User: What chemical problem does the protein component of ribonuclease P from Actinomycetes pose for a binder?

Advisor: The site combines an exposed strand edge, whose backbone can take hydrogen-bond partners, with nonpolar patches set among charged, mostly basic side chains. A binder has to fit that mixed surface while compensating for the water it strips from polar groups.

User: Here is the target sequence: MPGESTPPTRAGFVVSKAVGVAVVRNKVKRRLRHLVRERLSELPPGSLVVVRALPGAGDADHAQLAQDLDAAFKRLLSGGAR

And this is the starting design, a 74-residue minibinder: DAFEFFKKMFPNAKFVEEEEDARVSGLLVISKEEVKRFSKKEREELEKRFKEFKKKGEDVEDIWKMIKDAMESQ

Backbone model:
């Protein structure tokens, strides 16, 4: 590959205080980060992604979070994002 | 909360919001072009607001680093 001209797509997370205490919020953030990493290539290079987690994310299992993220990405991409 | 703030700071970003009882309620995608459009005044306001969120105990350090790096890589 010649040189890279655009940084990779990256993700950041807003986890509501209503999700729980810091330990719970950090766990949710870790789980969401792993799940989102697999989908970053679907977005234009250099994009920044902000994901918001609400109450209930602290009680969700991996499959539930994966399903929620998949649905959100599908809606975003099908809604006319280039 | 911080997500609503990001929606206001990046008005051209694509976003989706789910119902309030969803576990993942929002996804906001900010293009590199949108980050590049920030004026010096807007960059200062953004940094000020991140400092305020940190003082309130919001975990926004990863988002700040992400945005700051994107602005500086231009």
């Amino acid at each position: 590959m010649p040189g890279e001209s655009t940084p990779p797509t990256r993700a950041g997370f807003v986890v509501s205080k209503a999700v729980g205490v810091a330990v719970v919020r950090n766990k949710v953030k870790r789980r969401l980060r792993h799940l989102v990493r697999e989908r970053l290539s679907e977005l234009p290079p250099g994009s920044l992604v902000v994901v918001r987690a609400l109450p209930g994310a602290g009680d969700a299992d991996h499959a539930q979070l994966a399903q929620d993220l998949d649905a959100a990405f599908k809606r975003l991409l099908s809604g006319g994002a280039r | 909360d911080a997500f609503e703030f990001f929606k206001k700071m990046f008005p051209n970003a694509k976003f989706v919001e789910e119902e309030e009882d969803a576990r993942v309620s929002g996804l906001l995608v900010i293009s590199k072009e949108e980050v590049k459009r920030f004026s010096k005044k807007e960059r200062e306001e953004l940094e000020k607001r991140f400092k305020e969120f940190k003082k309130k105990g919001e975990d926004v350090e990863d988002i700040w680093k992400m945005i700051k790096d994107a602005m500086e890589s231009q």

How do they fit together?

Advisor: All structures and effects here are computational predictions, with no binding measurements behind them. The binder's second strand pairs with the target strand carrying L48, V50 and R52. Its first and fourth helices lie against the target's sheet, and the loop before its second strand meets the target helix around D68. Each variant is made from the best design so far, the working design, and compared with it.

User: What does S73E do, near the binder's C terminus?

Advisor: Predicted binding is unchanged. The serine has no lasting contact, while the glutamate forms a salt bridge with target R10. An ion pair on a probably mobile tail may gain little over contact with water. The starting sequence remains the working design.

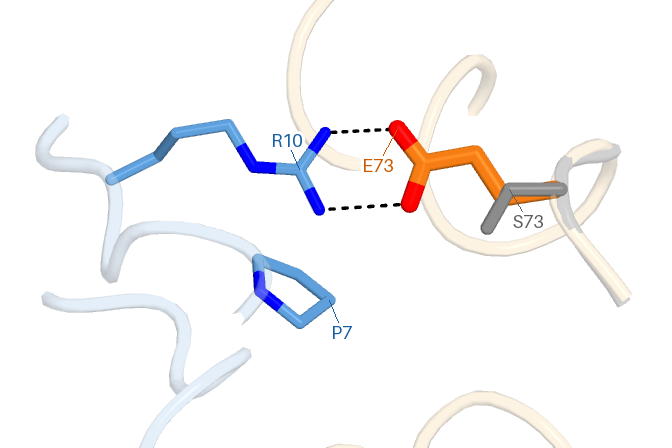
S73E beside target P7 and R10, with the old side chain gray, the new one orange and target residues blue. In every panel, a dashed line is a polar contact in that particular model; a bond that most other predictions lack is treated as absent in the text.

User: How about E18L, in the loop after the first strand, with I63V in the fourth helix?

Advisor: The modelled interaction gets stronger. Binder position 18 trades a salt bridge with target R75 for packing against target D68, A71 and A72, plausibly because leucine suits the small nonpolar alanines. The shorter V63 still covers target G12 and F13 but meets V50 instead of V14. Binder D59 also gains a salt bridge with target R25. Neither mutation can be credited alone, and both enter the working design.

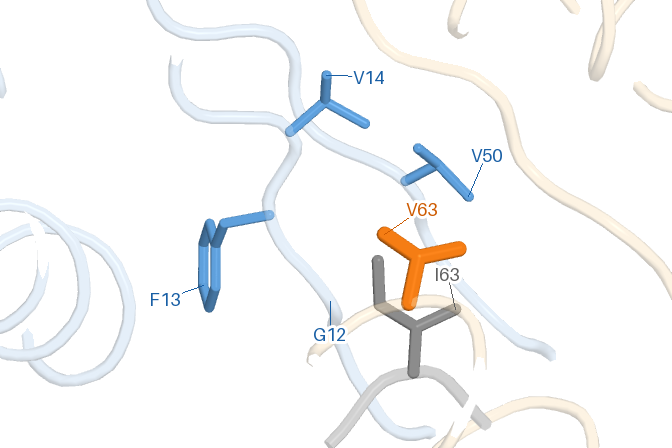
I63V with target G12, F13, V14 and V50.

User: What happens with A22G, further along that loop?

Advisor: It is predicted to be tolerated, without a gain. The alanine only grazes target L54 and D68, whereas glycine makes backbone hydrogen bonds with target G56 and A57. The cost of ordering a more flexible loop may cancel their benefit. The working design keeps alanine.

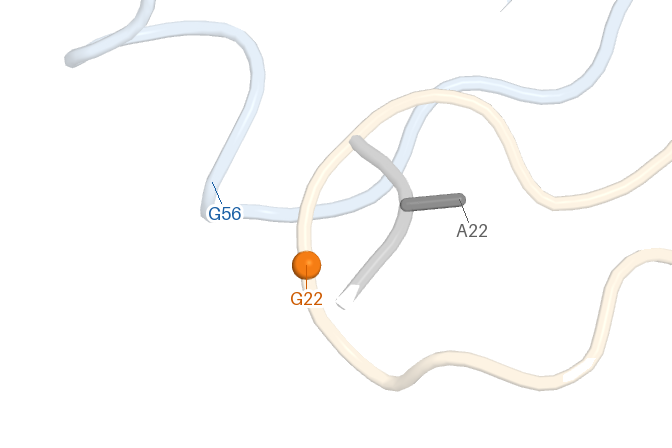
A22G near target G56, with the old binder overlaid on the new pose.

User: And F3M in the first helix, together with V35F in the second?

Advisor: Computed binding goes down. Binder position 3 still lies against target V50 and R52, and position 35 against target L48, although binder K32 loses touch with target G46. Such similar contacts do not clearly explain the loss or show which mutation causes it. Neither is kept.

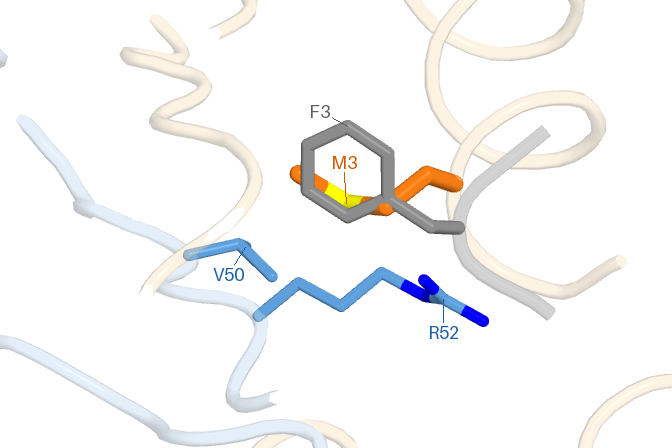
F3M against target V50 and R52.

User: What does V63Y do in the fourth helix?

Advisor: It is predicted to be severely damaging. Valine rests on target G12, F13 and V50, while tyrosine keeps F13, picks up V14 and loses the other two. Binder L27 also comes away from target V51. The ring is probably too large for a spot where the helix sits close to the target's sheet, and valine stays.

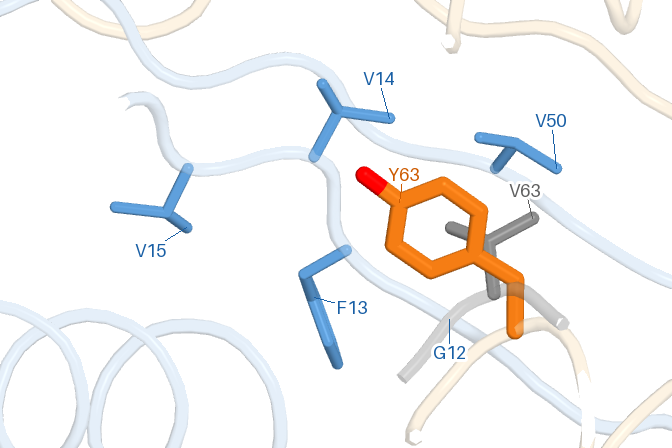
V63Y among target G12, F13, V14, V15 and V50.

User: What about A22Y in the loop?

Advisor: Predicted binding is improved. Tyrosine lies against target D68, which alanine scarcely reaches, and binder L27 and L28 gain packing with target L76 and V50 respectively. The broad ring may help seat the loop and the strand that follows it. A22Y joins the working design.

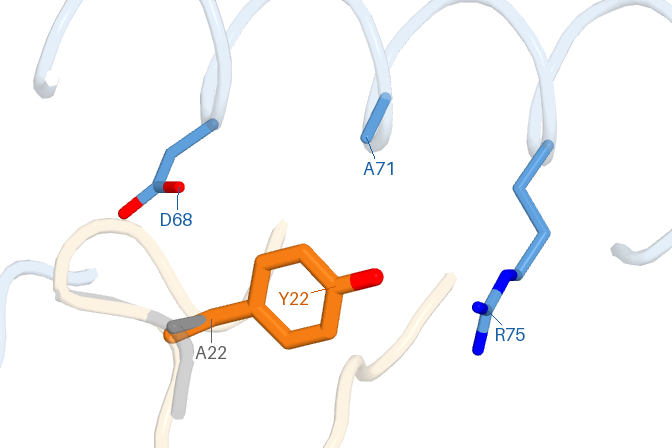
A22Y alongside target D68, A71 and R75.

User: How does V24Y fare, just before the second strand?

Advisor: The modelled interaction gets much weaker. Valine nestles against target D68 and L69, with a backbone hydrogen bond to D68. Tyrosine instead contacts target G56, A57, A60 and L65, and takes up a backbone bond to target L54 while binder R23 loses its own. This suggests that the ring cannot occupy valine's place and shifts the loop. The mutation is dropped.

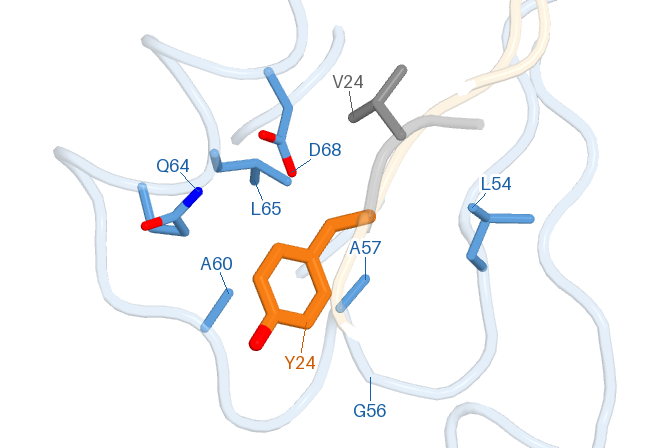
V24Y with target L54, G56, A57, A60, Q64, L65 and D68.

User: And V24K at the same position?

Advisor: The predicted effect is strongly negative. Lysine gives up valine's contacts and merely brushes target R52 and L54. Binder Y22 leaves target D68, and binder R23 again loses its backbone bond to target L54. Both replacements point to a compact nonpolar side chain anchoring this loop, so V24 remains.

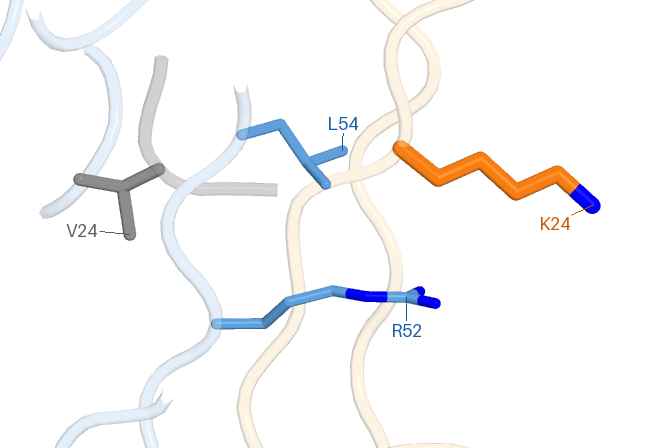
V24K near target R52 and L54, with the old binder superposed on the new pose.

User: What comes of L18S in the loop plus K32R in the second helix?

Advisor: Predicted binding is reduced. Serine loses leucine's packing on target A71 and A72. At binder position 32, lysine touches target T6 and G46, while arginine contacts P7, G46 and L48 and hydrogen-bonds to the target backbone, but approaches the like charge of target R10. Lost nonpolar contact or repulsion could contribute, and this variant cannot separate them. Neither mutation is carried forward.

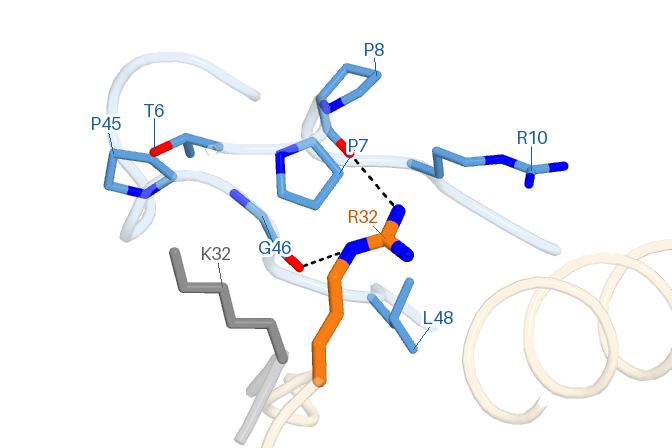
K32R with target T6, P7, P8, R10, P45, G46 and L48.

User: What about I30K, in the second strand?

Advisor: Computed binding goes down sharply. Both residues make the same backbone hydrogen bond with target L48, so the direct contact does not explain it. Elsewhere, binder V24 loses its hydrogen bond to target D68, and binder D59 its salt bridge with target R25. Isoleucine may support the strand and the binder's own core in a way that charged lysine cannot. It stays.

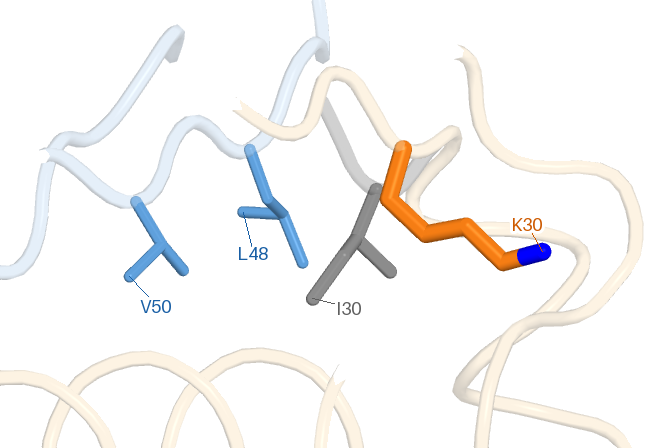
I30K beside target L48 and V50.

User: How do Y22Q in the loop and A70G in the fourth helix do together?

Advisor: The pair is predicted to be damaging. Glutamine makes only glancing contact with target L54 and D68, in place of the ring's packing on D68, and glycine lacks the methyl group that meets target L48. Glycine also tends to destabilize helices. Either mutation could be responsible, and both are discarded.

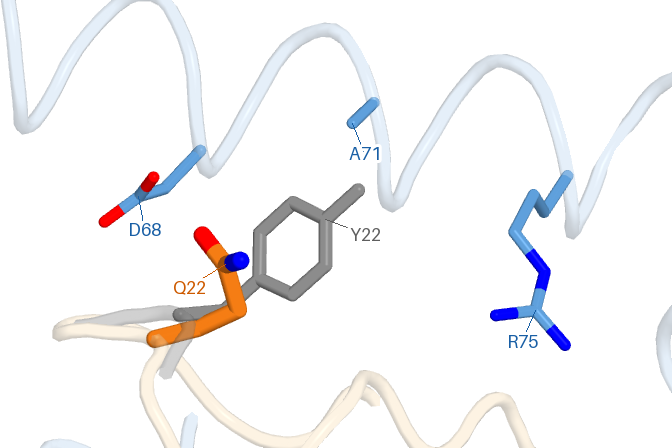
Y22Q near target D68, A71 and R75.

User: What does the loop mutation R23W do?

Advisor: The modelled interaction gets weaker. Tryptophan preserves the backbone bonds to target L54 and D68 and adds packing on target A60 and L65, but it cannot form arginine's salt bridge with D68. The extra surface apparently fails to make up for that charge pairing. The working design keeps R23.

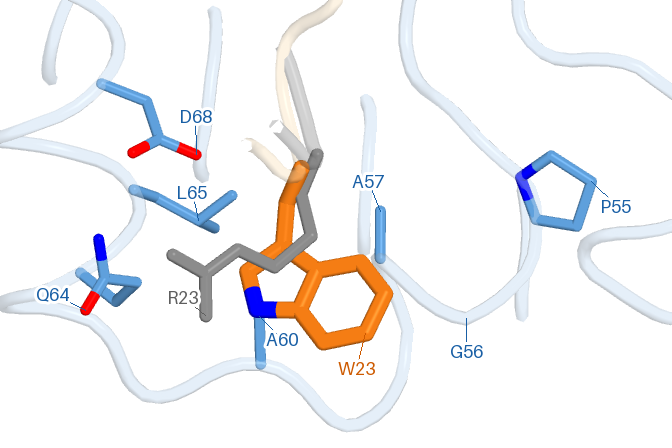
R23W among target P55, G56, A57, A60, Q64, L65 and D68.

User: And S25N, at the start of the second strand?

Advisor: Computed binding goes up. Asparagine, like serine, pairs with the backbone of target R52 and leans on target L54. Binder L18 gains contact with target R75, while binder E17 loses a hydrogen bond to that arginine and binder D62 a salt bridge with target R33. These changes offer no clear reason for the gain. S25N becomes part of the working design.

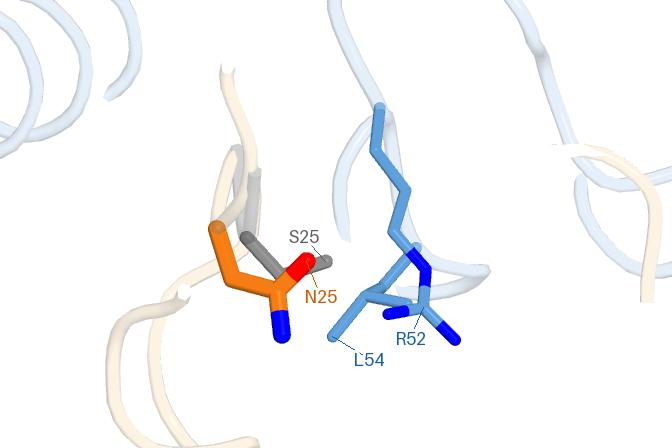
S25N next to target R52 and L54.

User: What happens with D59P, in the loop before the fourth helix?

Advisor: The predicted effect is negative. Aspartate forms salt bridges with target R25 and K29, whereas proline only skims that region. Removing the negative charge from a basic patch is a likely cause, though proline's constraint on the backbone may also matter. D59 is retained.

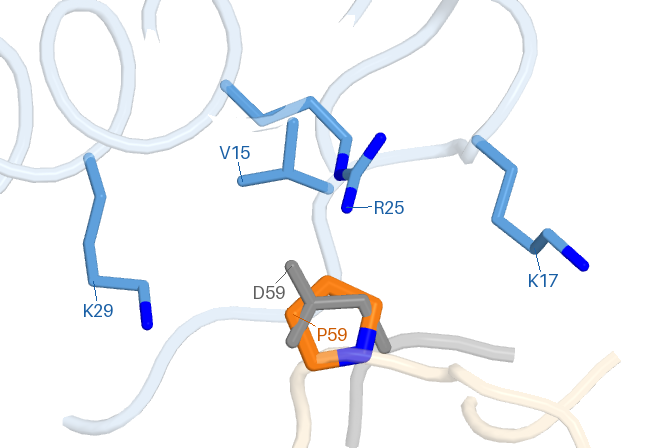
D59P with target V15, K17, R25 and K29.

User: How about D1E at the N terminus?

Advisor: Computed binding stays level. The aspartate has a salt bridge with target R52, and the longer glutamate finds no consistent partner. That terminal ion pair therefore seems to contribute little. The working design stays as it is.

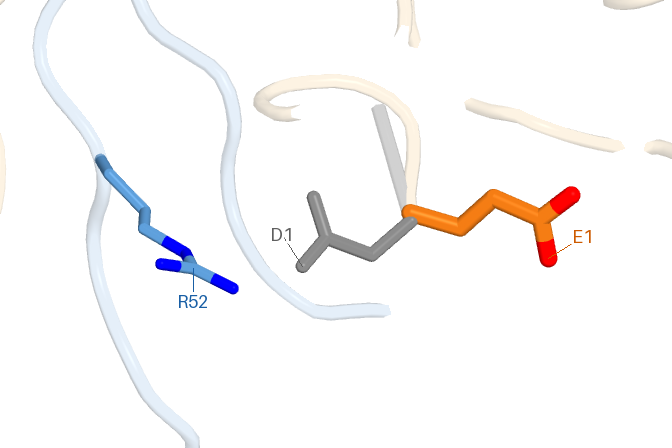
D1E near target R52.

User: What if K32R is paired with K65R, in the fourth helix?

Advisor: The combination is predicted to be tolerated, with no advantage. Binder K32 touches only target G46, while arginine adds target P7 and L48 and hydrogen bonds to the backbone of P8 and G46. Binder position 65 has no stable target contact either way. This hints that L18S drives the earlier loss, although the close approach to target R10 in that variant leaves some doubt. Neither arginine is adopted.

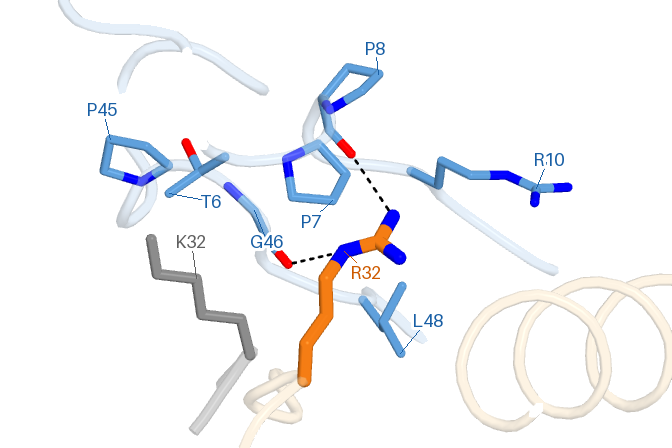
K32R amid target T6, P7, P8, R10, P45, G46 and L48.

User: And E17D, in the first strand?

Advisor: Predicted binding is essentially unchanged. Either acid forms a salt bridge with target R52, so the shorter side chain appears to do the same job. E17 stays.

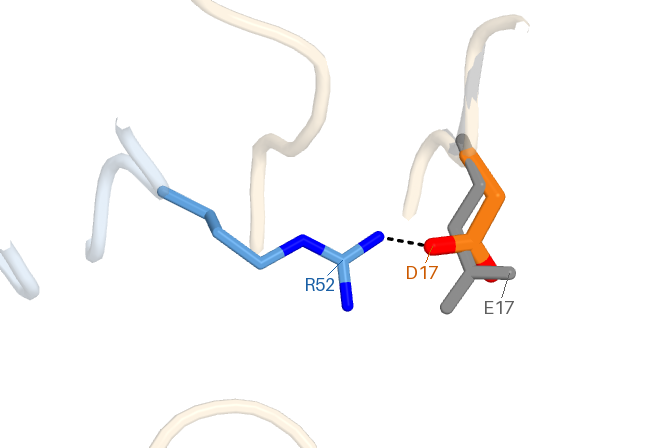
E17D beside target R52.

User: Which design comes out best overall?

Advisor: The one carrying E18L, A22Y, S25N and I63V. Its predicted binding is greatly improved over the start, and its interface is modelled with confidence.

Its sequence is: DAFEFFKKMFPNAKFVELEEDYRVNGLLVISKEEVKRFSKKEREELEKRFKEFKKKGEDVEDVWKMIKDAMESQ

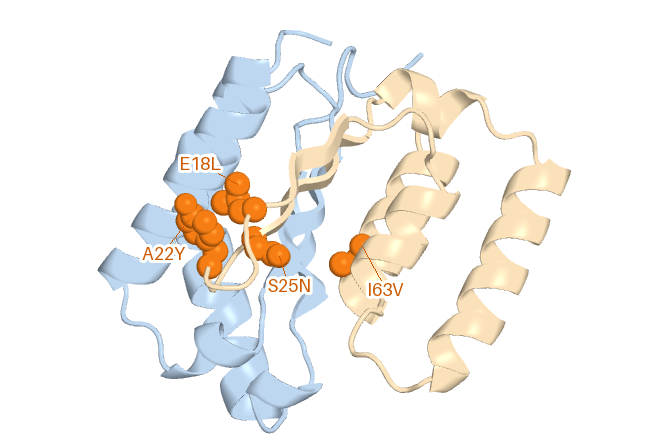
The whole final complex, with the target pale blue, the binder pale orange and the side chains that differ from the start as orange spheres.

User: So what does this target want from a binder?

Advisor: The predictions favor a binder strand, positions 25 to 30, paired with the backbone of target L48, V50 and R52, with binder L27 and V29 covering the adjoining nonpolar surface. Within that strand they prefer asparagine to serine at 25, and strongly prefer isoleucine to lysine at 30.

In the binder's preceding loop, they favor compact, nonpolar valine at 24, tyrosine at 22 and arginine at 23 around target D68, and probably leucine at 18 over target A71 and A72. Elsewhere, they favor a small nonpolar residue at binder position 63 over target G12 and F13, and an acid at 59 facing target R25 and K29.

They argue most strongly against tyrosine at binder positions 24 or 63 and lysine at 24 or 30, and also against giving up the charged side chains at 23 and 59. Salt bridges at the binder's ends, or extra hydrogen bonds at the rim of the site, bring no clear predicted benefit.